# Nanobody edits against the DNA/RNA-binding protein Alba

The target was the DNA/RNA-binding protein Alba from the TACK group.

Target sequence: MLSEQRRVTVGNKPLSNYIALVSTFLSQGVKEVVIRGKGENISKAVDLYNILHRRLGDYLKLTNVSIGTERVGGRAVSYIEITLQRTY

Starting nanobody (both chains numbered sequentially): QVQLQESGGGLEQAGDSLRLSCAASGLSVYLPAMGWFRQAPGKEREFVAYINIIRGSTYYTNSVKGRFTISRDNAKNTVYLQMNSLKPEDTAVYYCARALFFDPDTNPDYVSYWGQGTQVTVSS

Folding the sequences together gives this model.
Amino acid sequence: MLSEQRRVTVGNKPLSNYIALVSTFLSQGVKEVVIRGKGENISKAVDLYNILHRRLGDYLKLTNVSIGTERVGGRAVSYIEITLQRTY
Amino acid sequence: QVQLQESGGGLEQAGDSLRLSCAASGLSVYLPAMGWFRQAPGKEREFVAYINIIRGSTYYTNSVKGRFTISRDNAKNTVYLQMNSLKPEDTAVYYCARALFFDPDTNPDYVSYWGQGTQVTVSS
Repeated sequence: MLSEQRRVTVGNKPLSNYIALVSTFLSQGVKEVVIRGKGENISKAVDLYNILHRRLGDYLKLTNVSIGTERVGGRAVSYIEITLQRTY
Repeated sequence: QVQLQESGGGLEQAGDSLRLSCAASGLSVYLPAMGWFRQAPGKEREFVAYINIIRGSTYYTNSVKGRFTISRDNAKNTVYLQMNSLKPEDTAVYYCARALFFDPDTNPDYVSYWGQGTQVTVSS
């Protein structure tokens, strides 16, 4: 059975928008959510995780954190990906 | 689709009790918070109470603490709001709500699904 996973890429919108997006994915039965932040949005991606962890600790399990660089138009850009799995 | 169906509203006298029910259908098991908001005439919709339907933890707005009790029956996908010692100030349309969580610290209105509302009227 294929694992269901959806990505939330944090950008310029308020964190409330990304919380709502996570809620939407989870309401649809998604098993894993990956929070992705690049460059200046890395800290905001961690902020989103901290909010979800504080409120939902037992409901969402941190299963992986990936950090690195990727090329965007030939330029190296730092990123973080935080993987959360629904436990229930 | 997730649907929330409220019942139990009505007309009561001050000091009396009333129990509201909210039955959920659809994929609601994936959203652990369920609760109640109310809207009095001329006022904005305000939070009343919620329960985490998986863990059983509860939270109440200050004006209803000690008078209202939220509870769950997970076999029926239903939450209840037991409203004791009713006051005229409790008069409002009560809305069932379902969300990932309810938290005044995280910008209000993360509600994913609303019920249609049930009227509670408390006369003095």

All structures and outcomes here come from computational predictions, not from measurements of binding.

## P32T, Y110S and Y113F

The first variant combined P32T in the binder's CDR1 with Y110S and Y113F in CDR3, and was inferior to the starting design by the score. The edits removed a rigid proline, an aromatic ring and a hydroxyl group, respectively. Neither sequence could be placed reliably on Alba, so contacts could not explain the difference.

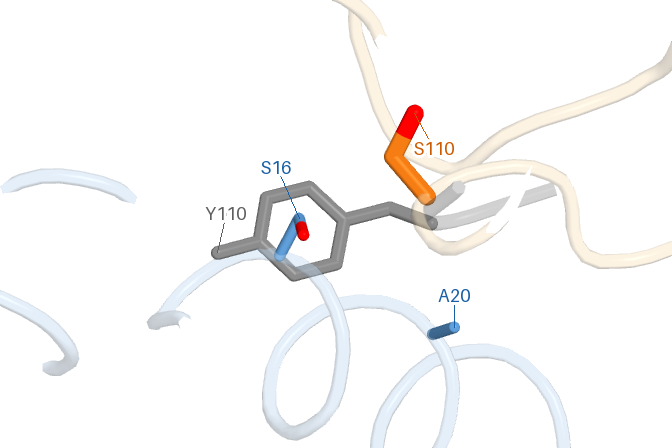
Y110S near target S16 and A20, with the old binder laid onto the new pose (old side chain gray, new orange, target residues blue). Throughout, dashed lines are the polar contacts of just the one model drawn; the description keeps to bonds found in a majority of the models.

## Y110Q and S112D

With Y110Q and S112D in CDR3, predicted affinity was lower than at the start. A flexible amide replaced the aromatic ring and a negative charge appeared nearby, but the binding position remained uncertain and offered no explanation.

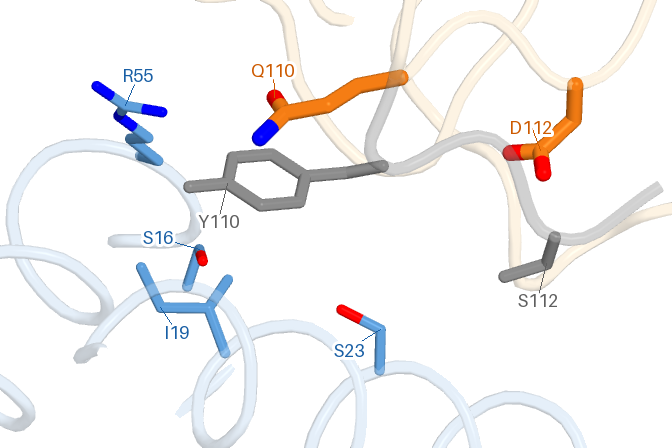
Y110Q and S112D with target S16, I19, S23 and R55.

## T106Q and S112W

T106Q and S112W, also in CDR3, were together predicted to be harmful. Both enlarged small polar side chains, yet the added bulk produced no well-defined complex. The starting sequence remained the best design so far.

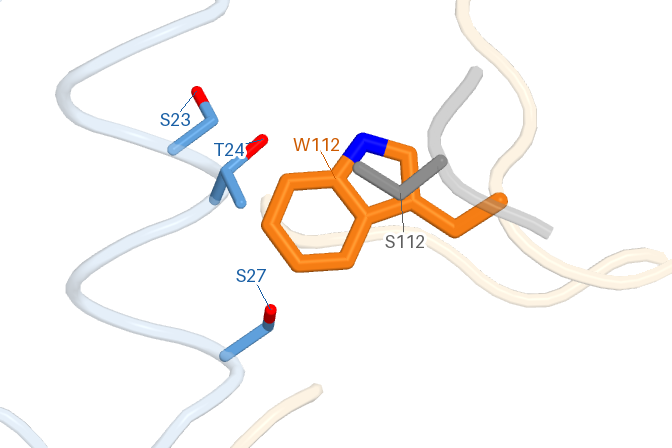
S112W with target S23, T24 and S27.

## N52D and P108R

When N52D in CDR2 was paired with P108R in CDR3, the modelled interaction got much stronger, and both edits were carried forward. A credible complex now emerged, in which binder D52 lay against target Y59 and hydrogen-bonded to it. A carboxylate is a good acceptor for a tyrosine hydroxyl, which may have helped anchor CDR2. Binder R108 had no consistent partner, although losing proline could have changed the loop's shape, so neither edit could take sole credit.

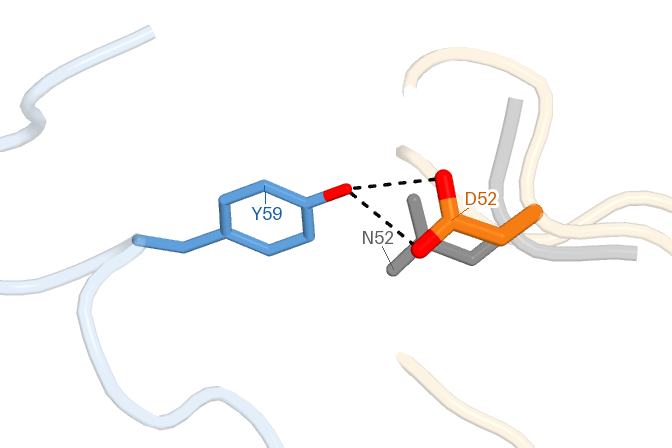
N52D beside target Y59.

## L31W and I54F

The CDR1 edit L31W and the CDR2 edit I54F gave a far lower predicted affinity than the best design so far. Binder L31 had rested against target S23 and S27, and binder I54 against target Y59 and Y88. With aromatic rings at both positions, the model no longer settled on a binding position, perhaps because one or both sites lacked room.

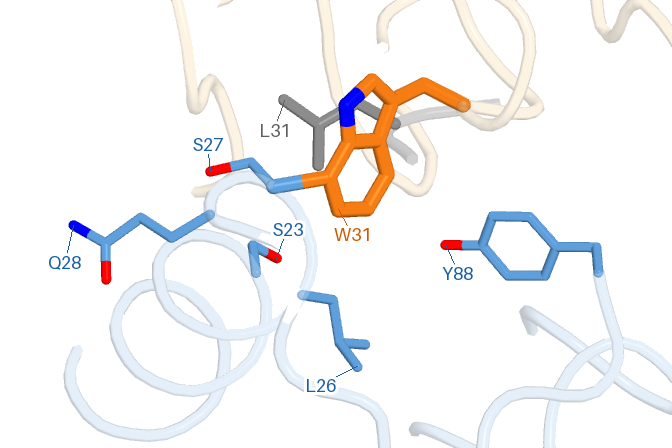
L31W with target S23, L26, S27, Q28 and Y88.

## Y30F and Y110F

Y30F in CDR1 and Y110F in CDR3 each removed only a hydroxyl, and the pair was predicted to be very harmful. Binder F30 kept the tyrosine's contacts with target R86 and Y88, including a backbone hydrogen bond to Y88, but lost those with L26, S27 and G29. Binder F110 still met target S16 and I19, while binder F102 lost its backbone hydrogen bond to target R55. The losses suggested a role for the Y30 hydroxyl, though it was not tested alone.

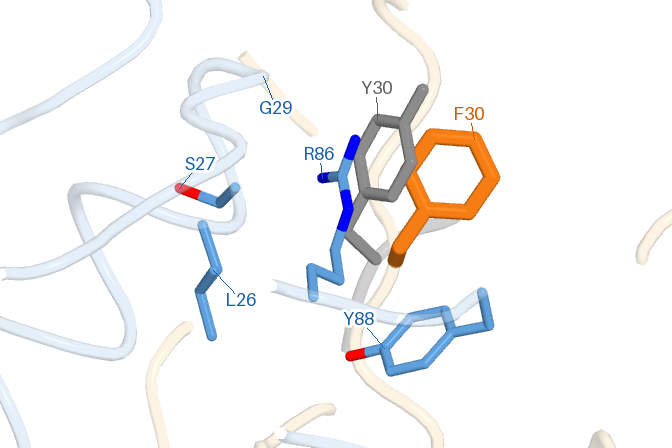
Y30F with target L26, S27, G29, R86 and Y88.

## Y30P and D52S

The variant carrying Y30P and D52S was inferior by the score. Proline merely grazed target Y88 in place of the tyrosine's broad contact, and serine did not hold target Y59. Binder P32 also lost its contact with Y59, and binder R55 lost its salt bridge to target D58 and its hydrogen bond to Y59. New backbone hydrogen bonds from binder S28 and V29 to target S27 may have compensated in part.

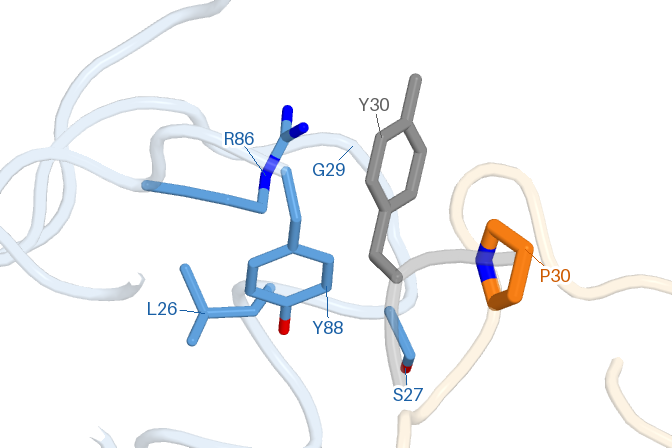
Y30P with target L26, S27, G29, R86 and Y88.

## L31T, F101N and F102G

Combining L31T with the CDR3 edits F101N and F102G made the modelled interaction much weaker. Binder L31 had contacted target S23 and S27, F101 had covered target I19, R55 and L56, and the F102 backbone had bonded to target R55. No dependable complex survived. Smaller or more polar residues probably covered this partly hydrophobic surface poorly, and glycine may have loosened the loop.

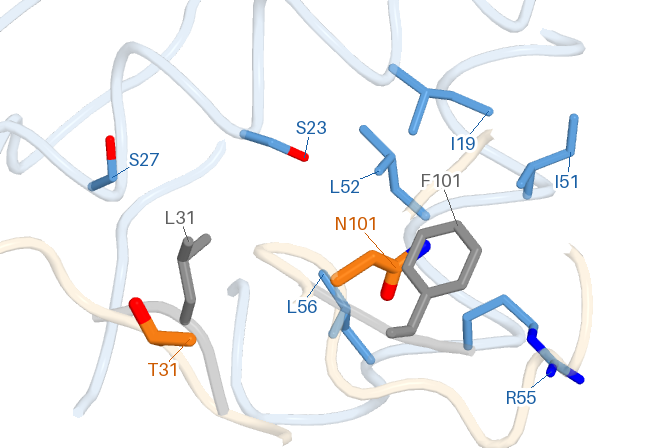
F101N and L31T, laid onto the earlier design's pose, with target I19, S23, S27, I51, L52, R55 and L56.

## Y30D, F101L and D103H

Predicted affinity was far lower with Y30D, F101L and D103H, and the binder's placement became uncertain. Aspartate lacked the ring that binder Y30 had set between target L26 and Y88, and leucine offered less surface than F101 to target I19 and L56. Binder D103 had only brushed target R55, but histidine removed a complementary charge there. Any of these changes could have contributed.

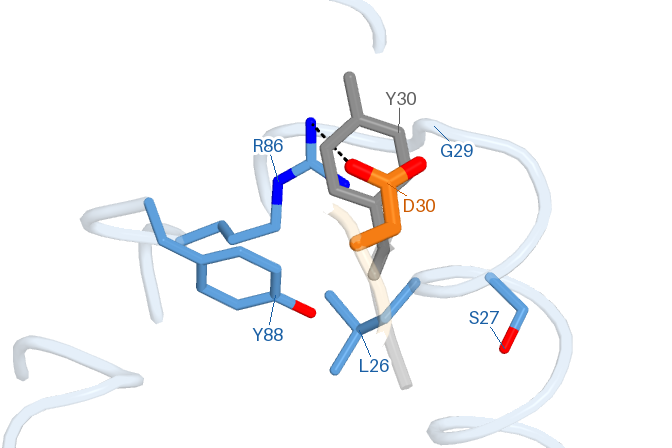
Y30D with target L26, S27, G29, R86 and Y88.

## L100M and F102L

The CDR3 edits L100M and F102L were predicted to be harmful. Binder M100 kept the leucine's contacts with target S23, L26 and L56 and also reached I19, V22 and L52. Binder S112 and Y113 gained hydrogen bonds to target S23 and S27, respectively. However, position 102 lost its backbone bond to target R55, and binder Y30 no longer lay against target Y88. The contacts did not clearly explain the result, but touching more residues was no guarantee of a better prediction.

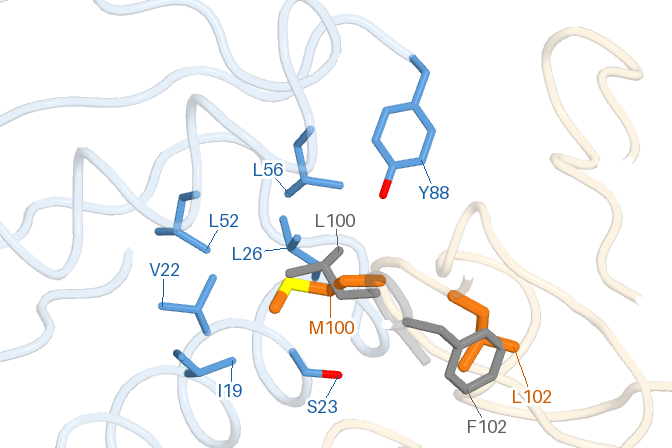
L100M and F102L with target I19, V22, S23, L26, L52, L56 and Y88.

## D52N and S112A

With D52N and S112A, the variant was far inferior by the score. Binder S112 had made only marginal contact with target S23, whereas D52 had hydrogen-bonded to target Y59. The complex again became ill-defined, as it had been in earlier sequences with N52. This suggested that the neutral amide was a poor substitute for the carboxylate, although S112A prevented a clean comparison.

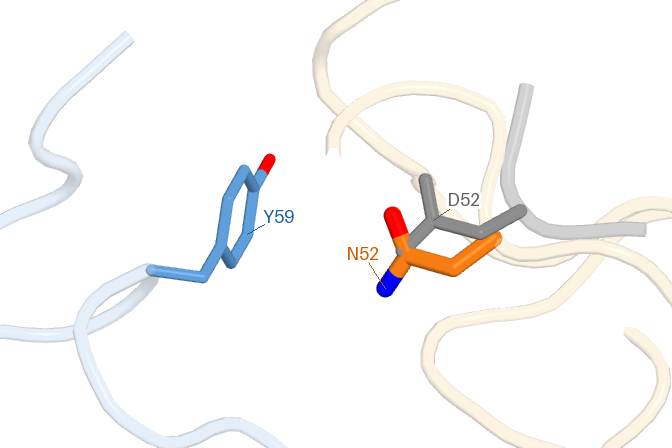
D52N beside target Y59.

## R55V and D109L

R55V in CDR2 and D109L in CDR3 left the modelled interaction much weaker. Binder R55 had formed a salt bridge with target D58 and had both hydrogen-bonded to and leaned on target Y59, while binder D109 had only skimmed target S16. No reliable binding position remained. Valine has neither arginine's reach nor its charge, making R55V the more obvious suspect.

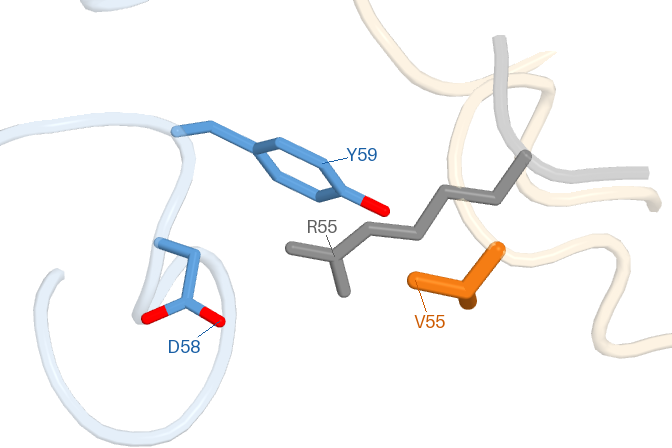
R55V with target D58 and Y59.

## A99L and V111A

A99L and V111A in CDR3 were predicted to be very helpful, and both entered the best design so far. Position 99 had no persistent target contact before or after, but binder A111 now sat against target S23, which valine had not done. Binder Y30, F101 and P104 gained contacts with target Q28, L52 and R55, respectively.

In exchange, binder Y30 lost its packing against target Y88, binder L31 left target S23, and binder R55 gave up its salt bridge to target D58. The smaller residue at 111 may have let the loop approach the helix more closely, while L99 may have supported it from within.

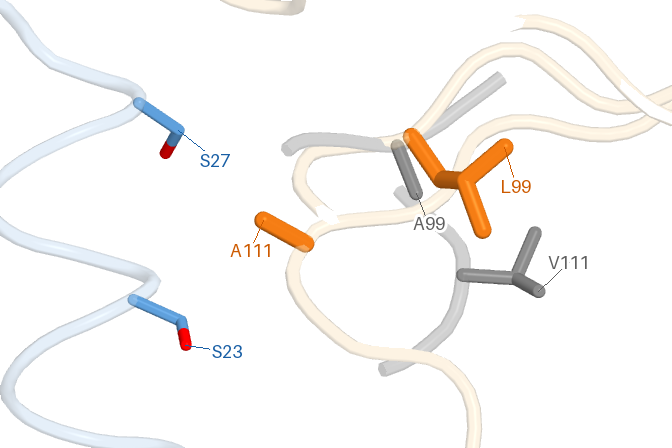
V111A and A99L with target S23 and S27, with the old binder laid onto the new pose.

## S28T, D109P and S112A

Predicted affinity was higher with S28T in CDR1 and D109P and S112A in CDR3, so all three were carried forward. None of these positions consistently touched Alba before or after, leaving the gain unexplained by contacts. Proline might have stiffened CDR3 in a useful shape. The result also showed that A112 could be accommodated, at least in this background.

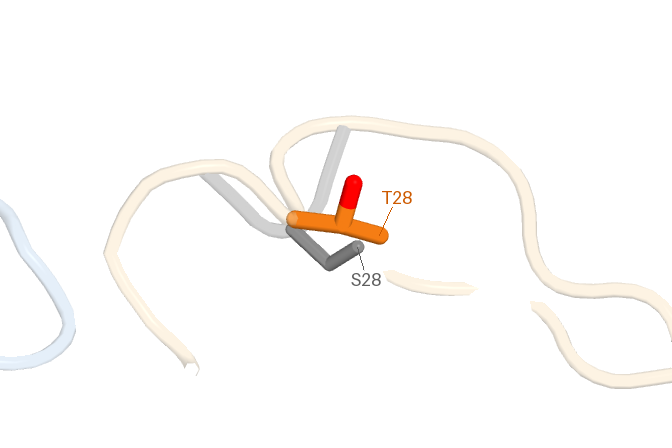
S28T, with no target residue close enough to be drawn.

## P32N, L100N and R108K

Together, P32N, L100N and R108K were predicted to be very harmful, and the model could no longer place the binder with confidence. Binder P32 had nestled against target Y59 and Y88, L100 had covered target S23, L26 and L56, and R108 had by now acquired a hydrogen bond to target S16. Polar asparagines probably suited the aromatic and leucine surfaces poorly, while lysine kept arginine's charge but changed its hydrogen-bonding geometry.

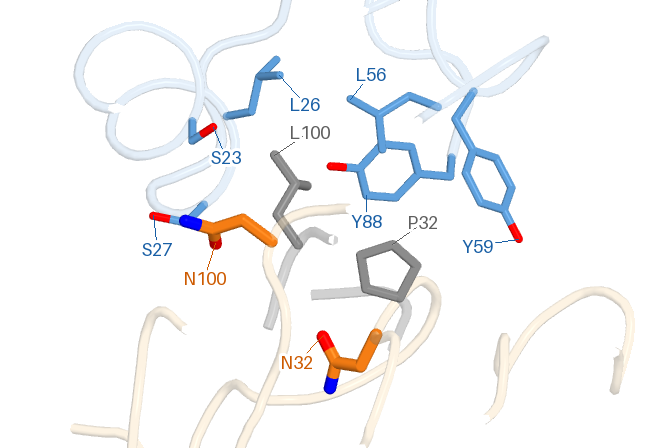
L100N and P32N, laid onto the earlier design's pose, with target S23, L26, S27, L56, Y59 and Y88.

## Y30P, D52N and R108A

The modelled interaction got much weaker with Y30P, D52N and R108A. Binder P30 touched target Y88 and made a backbone hydrogen bond to Y59 instead of Y88, abandoning the tyrosine's contacts with S27, Q28, G29 and R86. Binder N52 and A108 lost the hydrogen bonds to target Y59 and S16, respectively. Binder I54 and R55 also left Y59, and P32 left Y88. Although binder L100 now reached Y59, the grip around these target tyrosines appeared to have come apart.

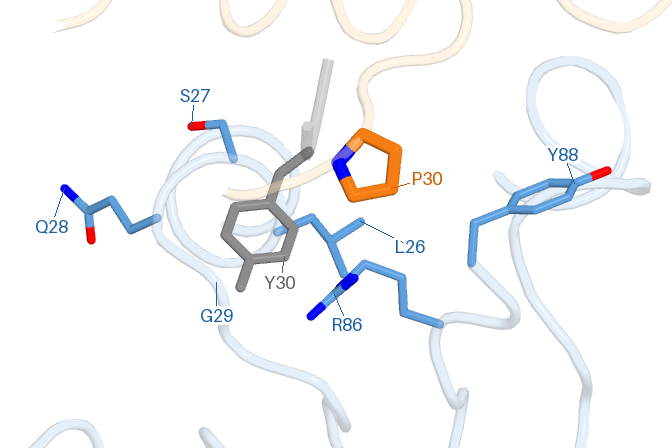
Y30P with target L26, S27, Q28, G29, R86 and Y88.

## The resulting design and what Alba favors

The best design overall carried S28T, N52D, A99L, P108R, D109P, V111A and S112A. It was far superior to the start by the score and had a confidently predicted interface.

Final nanobody: QVQLQESGGGLEQAGDSLRLSCAASGLTVYLPAMGWFRQAPGKEREFVAYIDIIRGSTYYTNSVKGRFTISRDNAKNTVYLQMNSLKPEDTAVYYCARLLFFDPDTNRPYAAYWGQGTQVTVSS

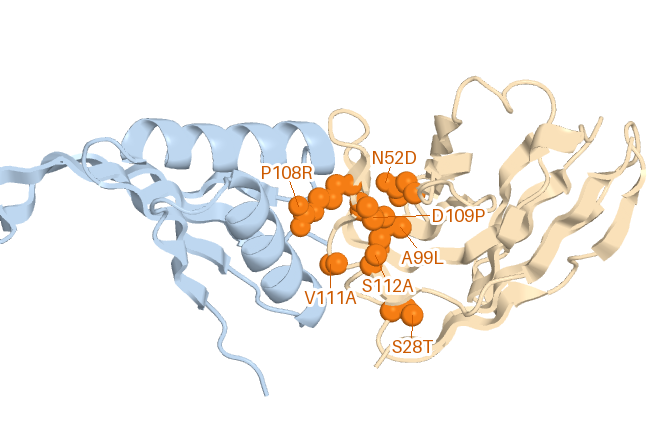
The final complex, with the target pale blue, the binder pale orange and side chains that differ from the start as orange spheres.

Because edits always came in groups, the preferences at single positions are inferences. Around target Y59 and Y88, the predictions favor a hydrogen-bonding carboxylate at binder position 52, compact nonpolar residues at 32 and 54, and arginine at 55 lying against Y59. In CDR1 they favor tyrosine at 30, spanning target S27 to G29 and R86 with a backbone bond to Y88, and leucine at 31 against target S27.

On the target's helices, they favor hydrophobic cover from binder L100 over S23, L26 and L56, from F101 over I19, R55 and L56, and from Y110 over I19 and A20, with a small residue at 111 against S23. Polar contacts complete the modelled site: binder R108 bonds to target S16, binder D103 forms a salt bridge with target R55 beside binder P104, and binder D105 pairs with target R54 and R55.

The predictions argue against combinations that put larger aromatics at binder positions 31 and 54, place polar residues at 32, 100 or 101, remove the charges at 52 or 55, or replace the tyrosine at 30.